# Editing a minibinder against a Clostridium DUF6673 family protein

Target, a DUF6673 family protein from Clostridium: MKINGIEFEFDAYDLEDAEKAQKEMNKVVAALKNPPRNFNRIEGIKYTVKIVGDCLDNIFGKGSAEKVFKGKTNMKLALKSFEKNANGKKKKYTEIN

Starting binder: SIEELAQRDGGPNPEVGYDFTLAIAIEDIEDPSVRRTLARAALDYMERTGETNEELVRVVRELAR

The predicted pose of the binder on its target:
Amino acid sequence: MKINGIEFEFDAYDLEDAEKAQKEMNKVVAALKNPPRNFNRIEGIKYTVKIVGDCLDNIFGKGSAEKVFKGKTNMKLALKSFEKNANGKKKKYTEIN
Amino acid sequence: SIEELAQRDGGPNPEVGYDFTLAIAIEDIEDPSVRRTLARAALDYMERTGETNEELVRVVRELAR
């Protein structure tokens, strides 16, 4: 699986990998539903990048988010990285048929 | 003024904040299923917190369909 040019090992048919990925992706969605109160745009960018970054680190190992984000705190990059993570699993299953 | 420059995102509307910024980033998501999932999360938050920009809510609701 490749995210923003970074190659990661992931086996969608391995139960542990699949459960971890689903759990972490669900945490991102939940965090977007319940962000901290009264924060501004800058705080929101930091928050969104952090929750996606934690997701990547938990799925692929510590330091993964830093590699993918290339040291930037960019909200669009974070959400595109989340999309690529989710798509890598769906494309594999969809292409079977 | 400094206060105007500190009004968050450097946009022309001082009410632009996290909700608007998030919606723009979600709109850039190409995969419809992922875009819908993120839009539904954002919509849930916006409606619960009383987002007043009705056009923004309408756009996010469309993305959440």

All structures and binding effects here are computational predictions, not experimental measurements.

## I29V, D31E

What do these two loop edits do to the starting binder, our initial working design?

Prediction: The mutant ranks lower and is dropped. Binder I29 rests against target L79, K80 and E83, while the shorter valine reaches only E83. Binder E31 loses the aspartate's salt bridge to target K90. Either loss could outweigh the contacts gained nearby.

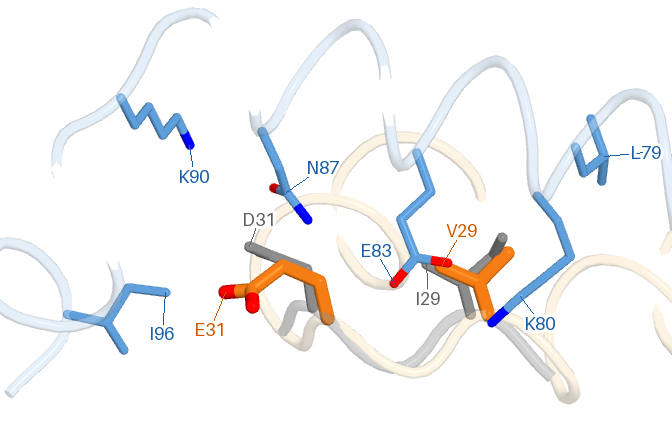
D31E and I29V near target L79, K80, E83, N87 and K90, with old side chains gray, new ones orange and target residues blue. The close-ups each come from a single predicted structure, whose polar contacts are dashed; only those that persist from model to model count as bonds in the text.

## D9Q, D28E, E30Q, L38V

How does the binder respond to these four edits?

Prediction: It is far less likely to bind, by the model, so none is kept. The contacts explain little. Binder E28 still pairs with target K76, Q30 keeps the backbone hydrogen bond to target E83, and V38 still meets target F82, though binder I29 loses target K80.

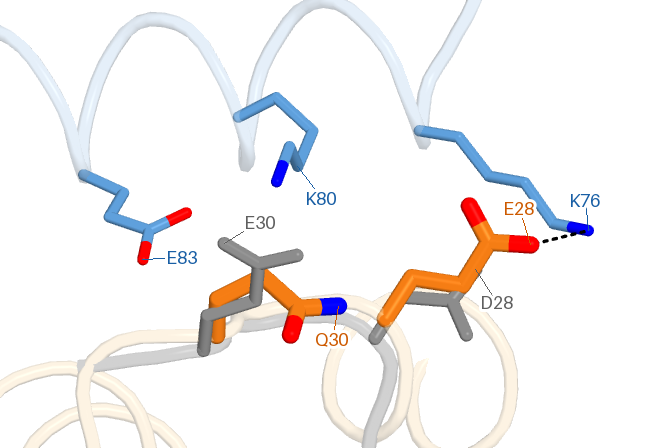
D28E and E30Q beside target K76, K80 and E83.

## D9K, D28L, S33L, L38I

What follows from a charge reversal and three hydrophobic replacements?

Prediction: The mutant underperforms badly in silico and is discarded, with no reliable placement on the target. Leucines cannot reproduce binder D28's salt bridge to target K76 or binder S33's hydrogen bond to target K90. Isoleucine also reshapes the side chain facing target F82. These effects cannot be separated.

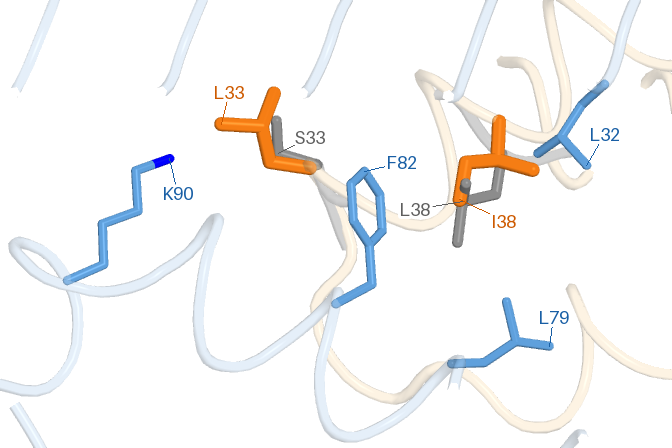
L38I and S33L with target L32, L79, F82 and K90.

## G17L, D19L, D28E, E54P

How do three edits in helix 2 and one in helix 4 fare?

Prediction: The mutant is predicted to bind better and becomes the working design. Binder L17 lies against target R41, which glycine only grazed. The longer E28 keeps the salt bridge to target K76 and also nestles against it. Binder positions 19 and 54 make no lasting target contact.

Elsewhere, binder E15 gains a salt bridge to target R37 and a hydrogen bond to the target N38 backbone, and binder D44 meets target K33. The broader interface plausibly helps, but no single edit can be credited.

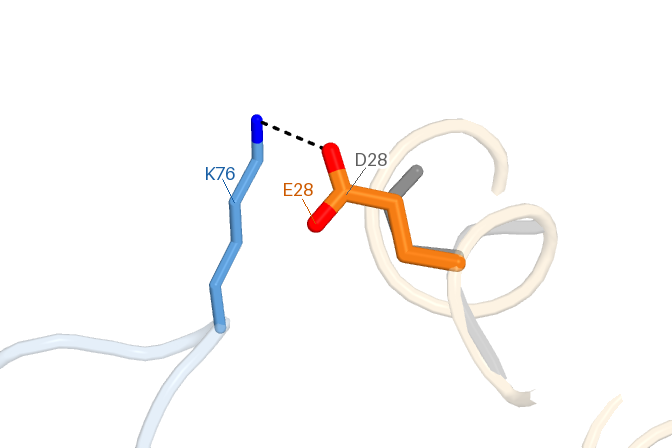
D28E next to target K76.

## E30D, R48W

What happens with a shorter acid in the loop and tryptophan in helix 3?

Prediction: The mutant ranks far lower and is set aside, as the model cannot settle on a complex. Binder E30 bonded to target E83 through its backbone, and binder R48 only brushed target K33, N34 and R37. Aspartate might alter the loop's shape, or tryptophan might fit poorly.

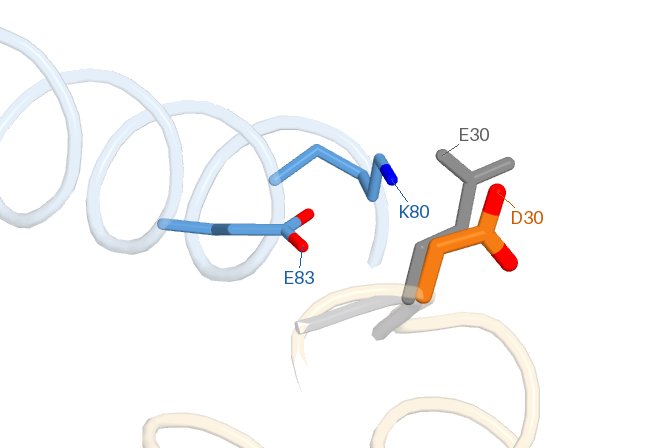
E30D near target K80 and E83, with the mutant laid onto the earlier pose.

## D31S, T49D

Does it matter if the loop loses an acid and helix 3 gains one?

Prediction: The ranking is about level, and the working design stays. Binder S31 retains hydrogen bonds to target E83 and N87 but cannot form the salt bridge to target K90. Binder D49 turns threonine's contact with target R37 into a salt bridge, while binder E15 loses its own to that arginine. Gains and losses may cancel.

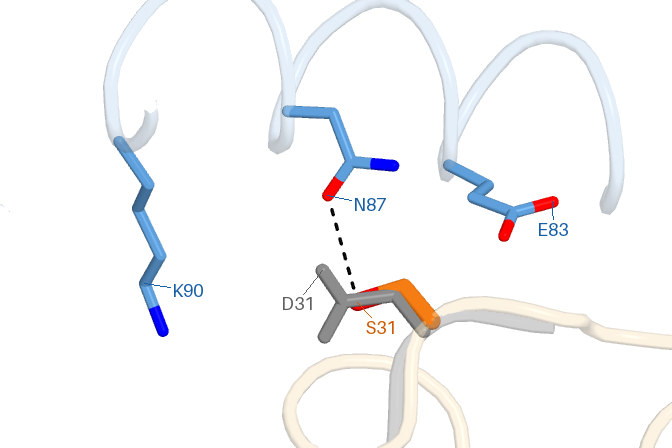
D31S with target E83, N87 and K90.

## E3A, V34T, T49N, V57R

What comes of edits spread over three helices?

Prediction: They are computed to be strongly unfavorable and are not kept. The binder shifts position. Its V34 sat against target F82 and E83, but the similarly sized, more polar threonine holds neither. Binder N49 loses threonine's contact with target R37, and positions 3 and 57 stay off the target. Polarity beside an aromatic ring is a plausible but unisolated cause.

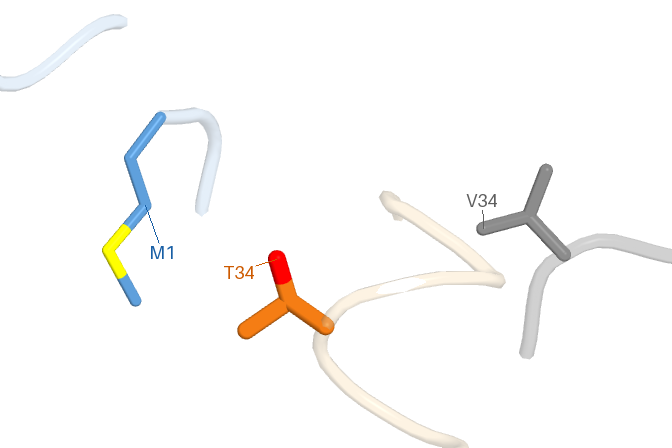
V34T with target M1, the old binder laid onto the new pose.

## L17V, I24V

What is the effect of trimming two hydrophobic side chains in helix 2?

Prediction: The mutant performs about equally in silico, leaving the working design in place. Binder V17 still leans on target R41, and position 24 only skims target K76 with either residue. The extra carbons appear dispensable.

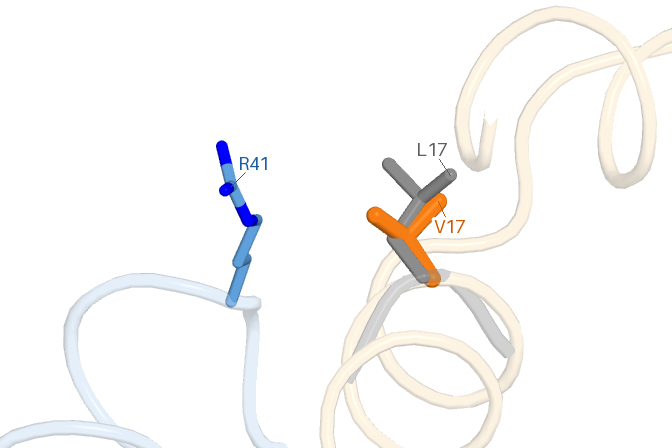
L17V beside target R41.

## Y45A, R48Y

What if helix 3 carries its tyrosine one turn farther along?

Prediction: The rank hardly moves, and the edits are not adopted. Binder A45 still touches target K33 and P35. Binder Y48 lies along target N34, P35 and R37, where arginine made only glancing contacts. The new ring may compensate for the one removed.

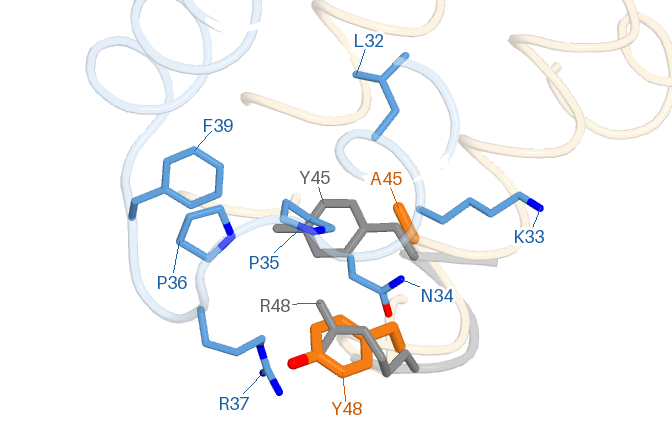
Y45A and R48Y with target K33, N34, P35 and R37.

## S33E, A42V

How do a new acid and a larger hydrophobic residue in helix 3 compare?

Prediction: This mutant outperforms the working design in silico and replaces it. Binder S33 had no stable contact in that design, whereas the longer, negatively charged glutamate forms a salt bridge with target K90. Position 42 stays off the target. Binder A25 also gains target M75 and Y45 gains target R37, while Y18 loses target F39. The salt bridge is a likely contributor, though V42 could act through the fold.

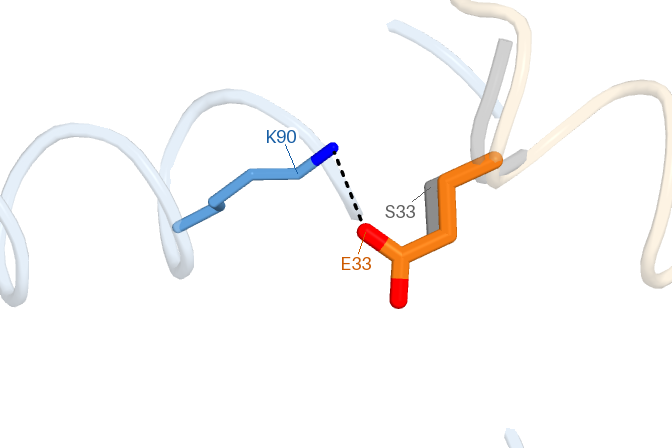
S33E next to target K90.

## P14I, Y18M, A25I, D44G

What do three edits in helix 2 and a glycine in helix 3 bring?

Prediction: The mutant is predicted to bind much worse and is dropped, with no dependable arrangement found. Methionine lacks the hydroxyl through which binder Y18 bonded to target T48. Isoleucine may crowd target M75 and K76, where binder A25 fitted. The edits also replace binder P14, which touched target N40, and D44, which touched target K33.

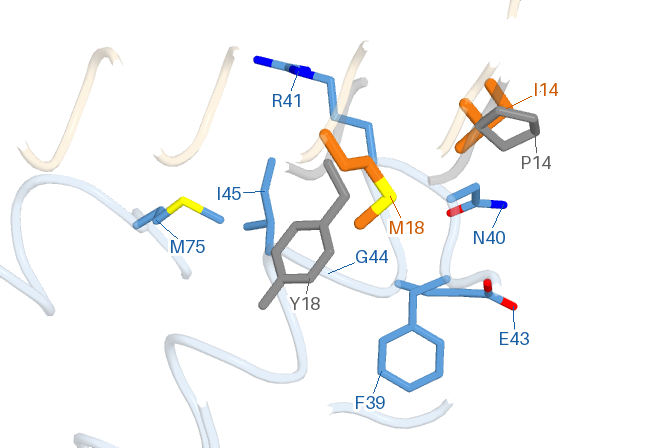
Y18M and P14I near target F39, N40, G44 and M75, with the mutant laid onto the earlier pose.

## P14F, A25R, I29F, R48L

What results from these changes to two helices and the loop between them?

Prediction: Binding becomes far less likely, by the model, and the mutant is discarded. Its position on the target is uncertain. Binder positions 14, 25 and 29 already touched the target, so larger residues may not fit, and arginine would bring positive charge near target K76. Leucine also cannot make binder R48's hydrogen bonds to target N34 and the K33 backbone.

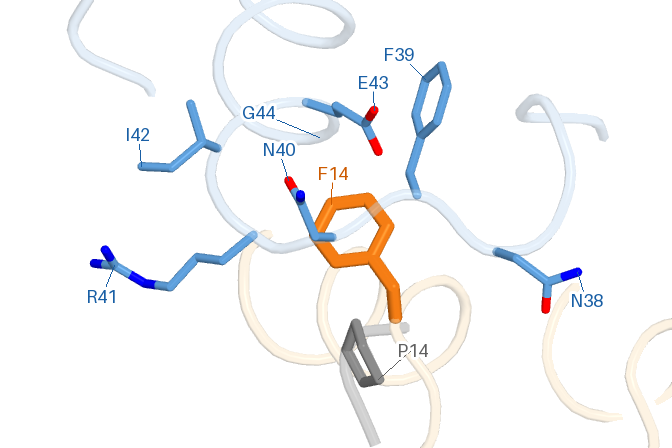
P14F near target F39, N40 and R41, with the mutant laid onto the earlier pose.

## D9N, G10A

What happens when the end of helix 1 and the adjoining loop change?

Prediction: The mutant ranks about the same and is not taken up. Neither binder position engages the target before or after, which may explain why lost charge and flexibility matter little.

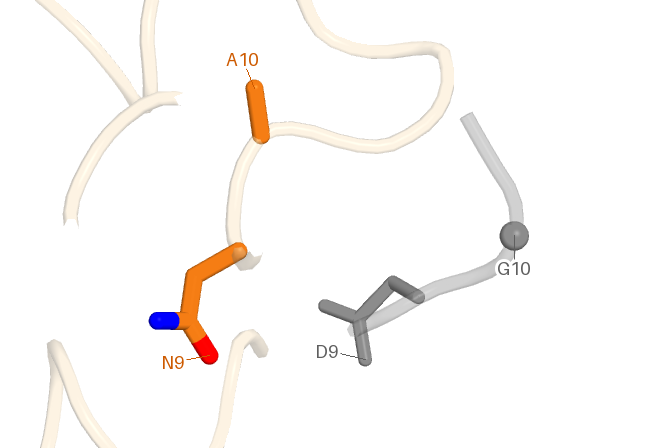
D9N and G10A, with the old binder laid onto the new pose and no target residue close enough to draw.

## Q7R, D9N

Does a more positive helix 1 make a difference?

Prediction: Computed binding is essentially unchanged, so the working design stands. Binder R7 and N9, like the residues they replace, find no steady partner on the target.

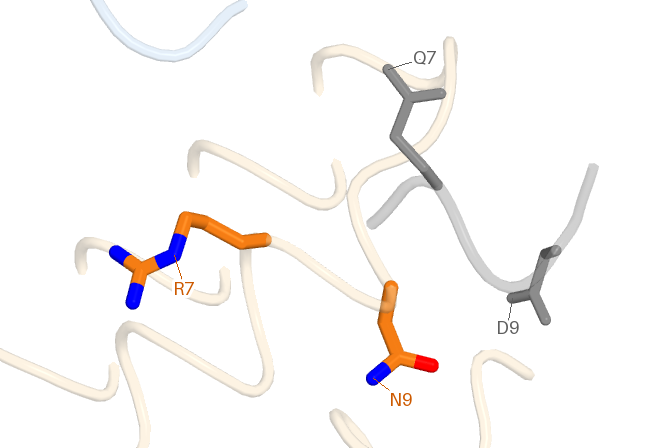
Q7R and D9N, with the old binder laid onto the new pose and no target residue near enough to show.

## Q7R, E27A

And if that arginine accompanies the removal of an acid from helix 2?

Prediction: The two designs roughly tie in silico, and the working design remains. Binder E27, unlike its neighbor E28, has no lasting target contact, so alanine apparently sacrifices little. Binder R7 again stays clear.

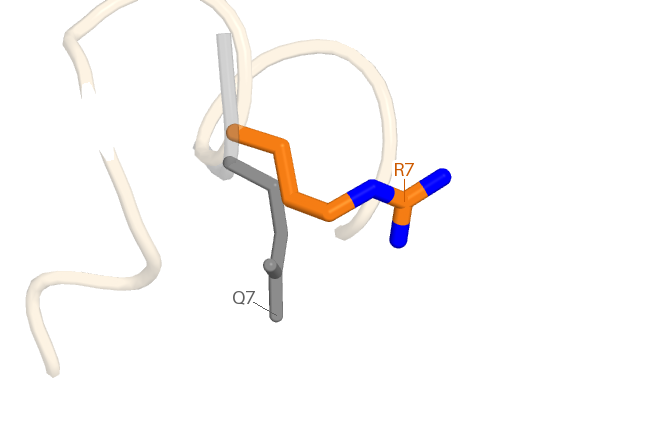
Q7R, with no target residue within drawing range.

## L17M, E28K, E33Y, L38K

How do these four edits across helices 2 and 3 perform?

Prediction: They are computed to be highly unfavorable and are rejected, yielding no trustworthy complex. Binder K28 puts like charge opposite target K76, and Y33 cannot keep the salt bridge to target K90. Binder K38 brings charge where leucine met target F82. Any of these could be costly, whereas binder L17 only grazed target R41.

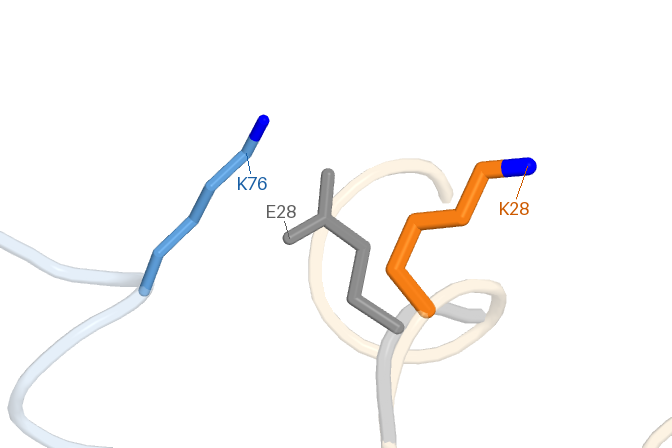
E28K by target K76, with the mutant laid onto the earlier pose.

## E15R, Y18E

What follows from two charge changes early in helix 2?

Prediction: The mutant ranks much lower and is not kept. Binder E15 paired with target R37 and hydrogen-bonded to the backbones of target N38 and F39, but arginine merely brushes F39. Binder E18 touches target F39, N40, R41 and G44, yet loses tyrosine's contact with target M75 and hydrogen bond to target T48. Both sets of losses probably matter.

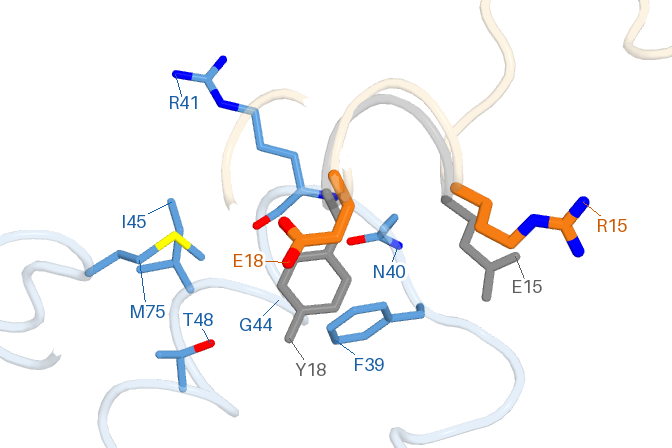
Y18E and E15R with target F39, R41, G44, T48 and M75.

## What the predictions favor

The best design carries G17L, D19L, D28E, S33E, A42V and E54P. It ranks far higher than the start, with a confidently modelled interface.

Final binder: SIEELAQRDGGPNPEVLYLFTLAIAIEEIEDPEVRRTLARAVLDYMERTGETNPELVRVVRELAR

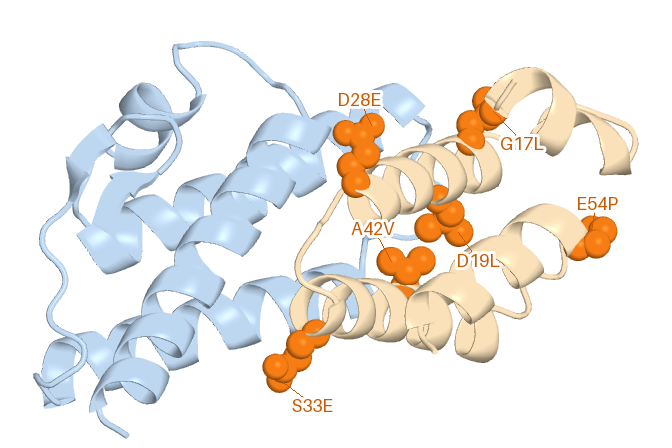
The final complex, with the target pale blue, the binder pale orange and side chains that differ from the start as orange spheres.

The predictions favor acids facing the target's basic residues: binder E15 for target R37, E28 for target K76, and D31 and E33 for target K90. The binder backbone at positions 30 and 31 hydrogen-bonds to target E83.

They also favor fitted hydrophobic groups: binder L22 and a small A25 at target M75, I29 at target L79, and V34 and L38 at target F82. Binder Y18 supplies both a ring for target M75 and a hydroxyl for target T48. Binder positions 7, 9, 10, 17, 24 and 27 appear more tolerant, as do 45 and 48 when changed together to alanine and tyrosine.

Because edits came in groups, the cautions are inferences. The predictions argue against positive charge at binder positions 15 and 28, polar residues at 34 and 38, added bulk at 14 and 25, and replacing Y18, I29 or L38.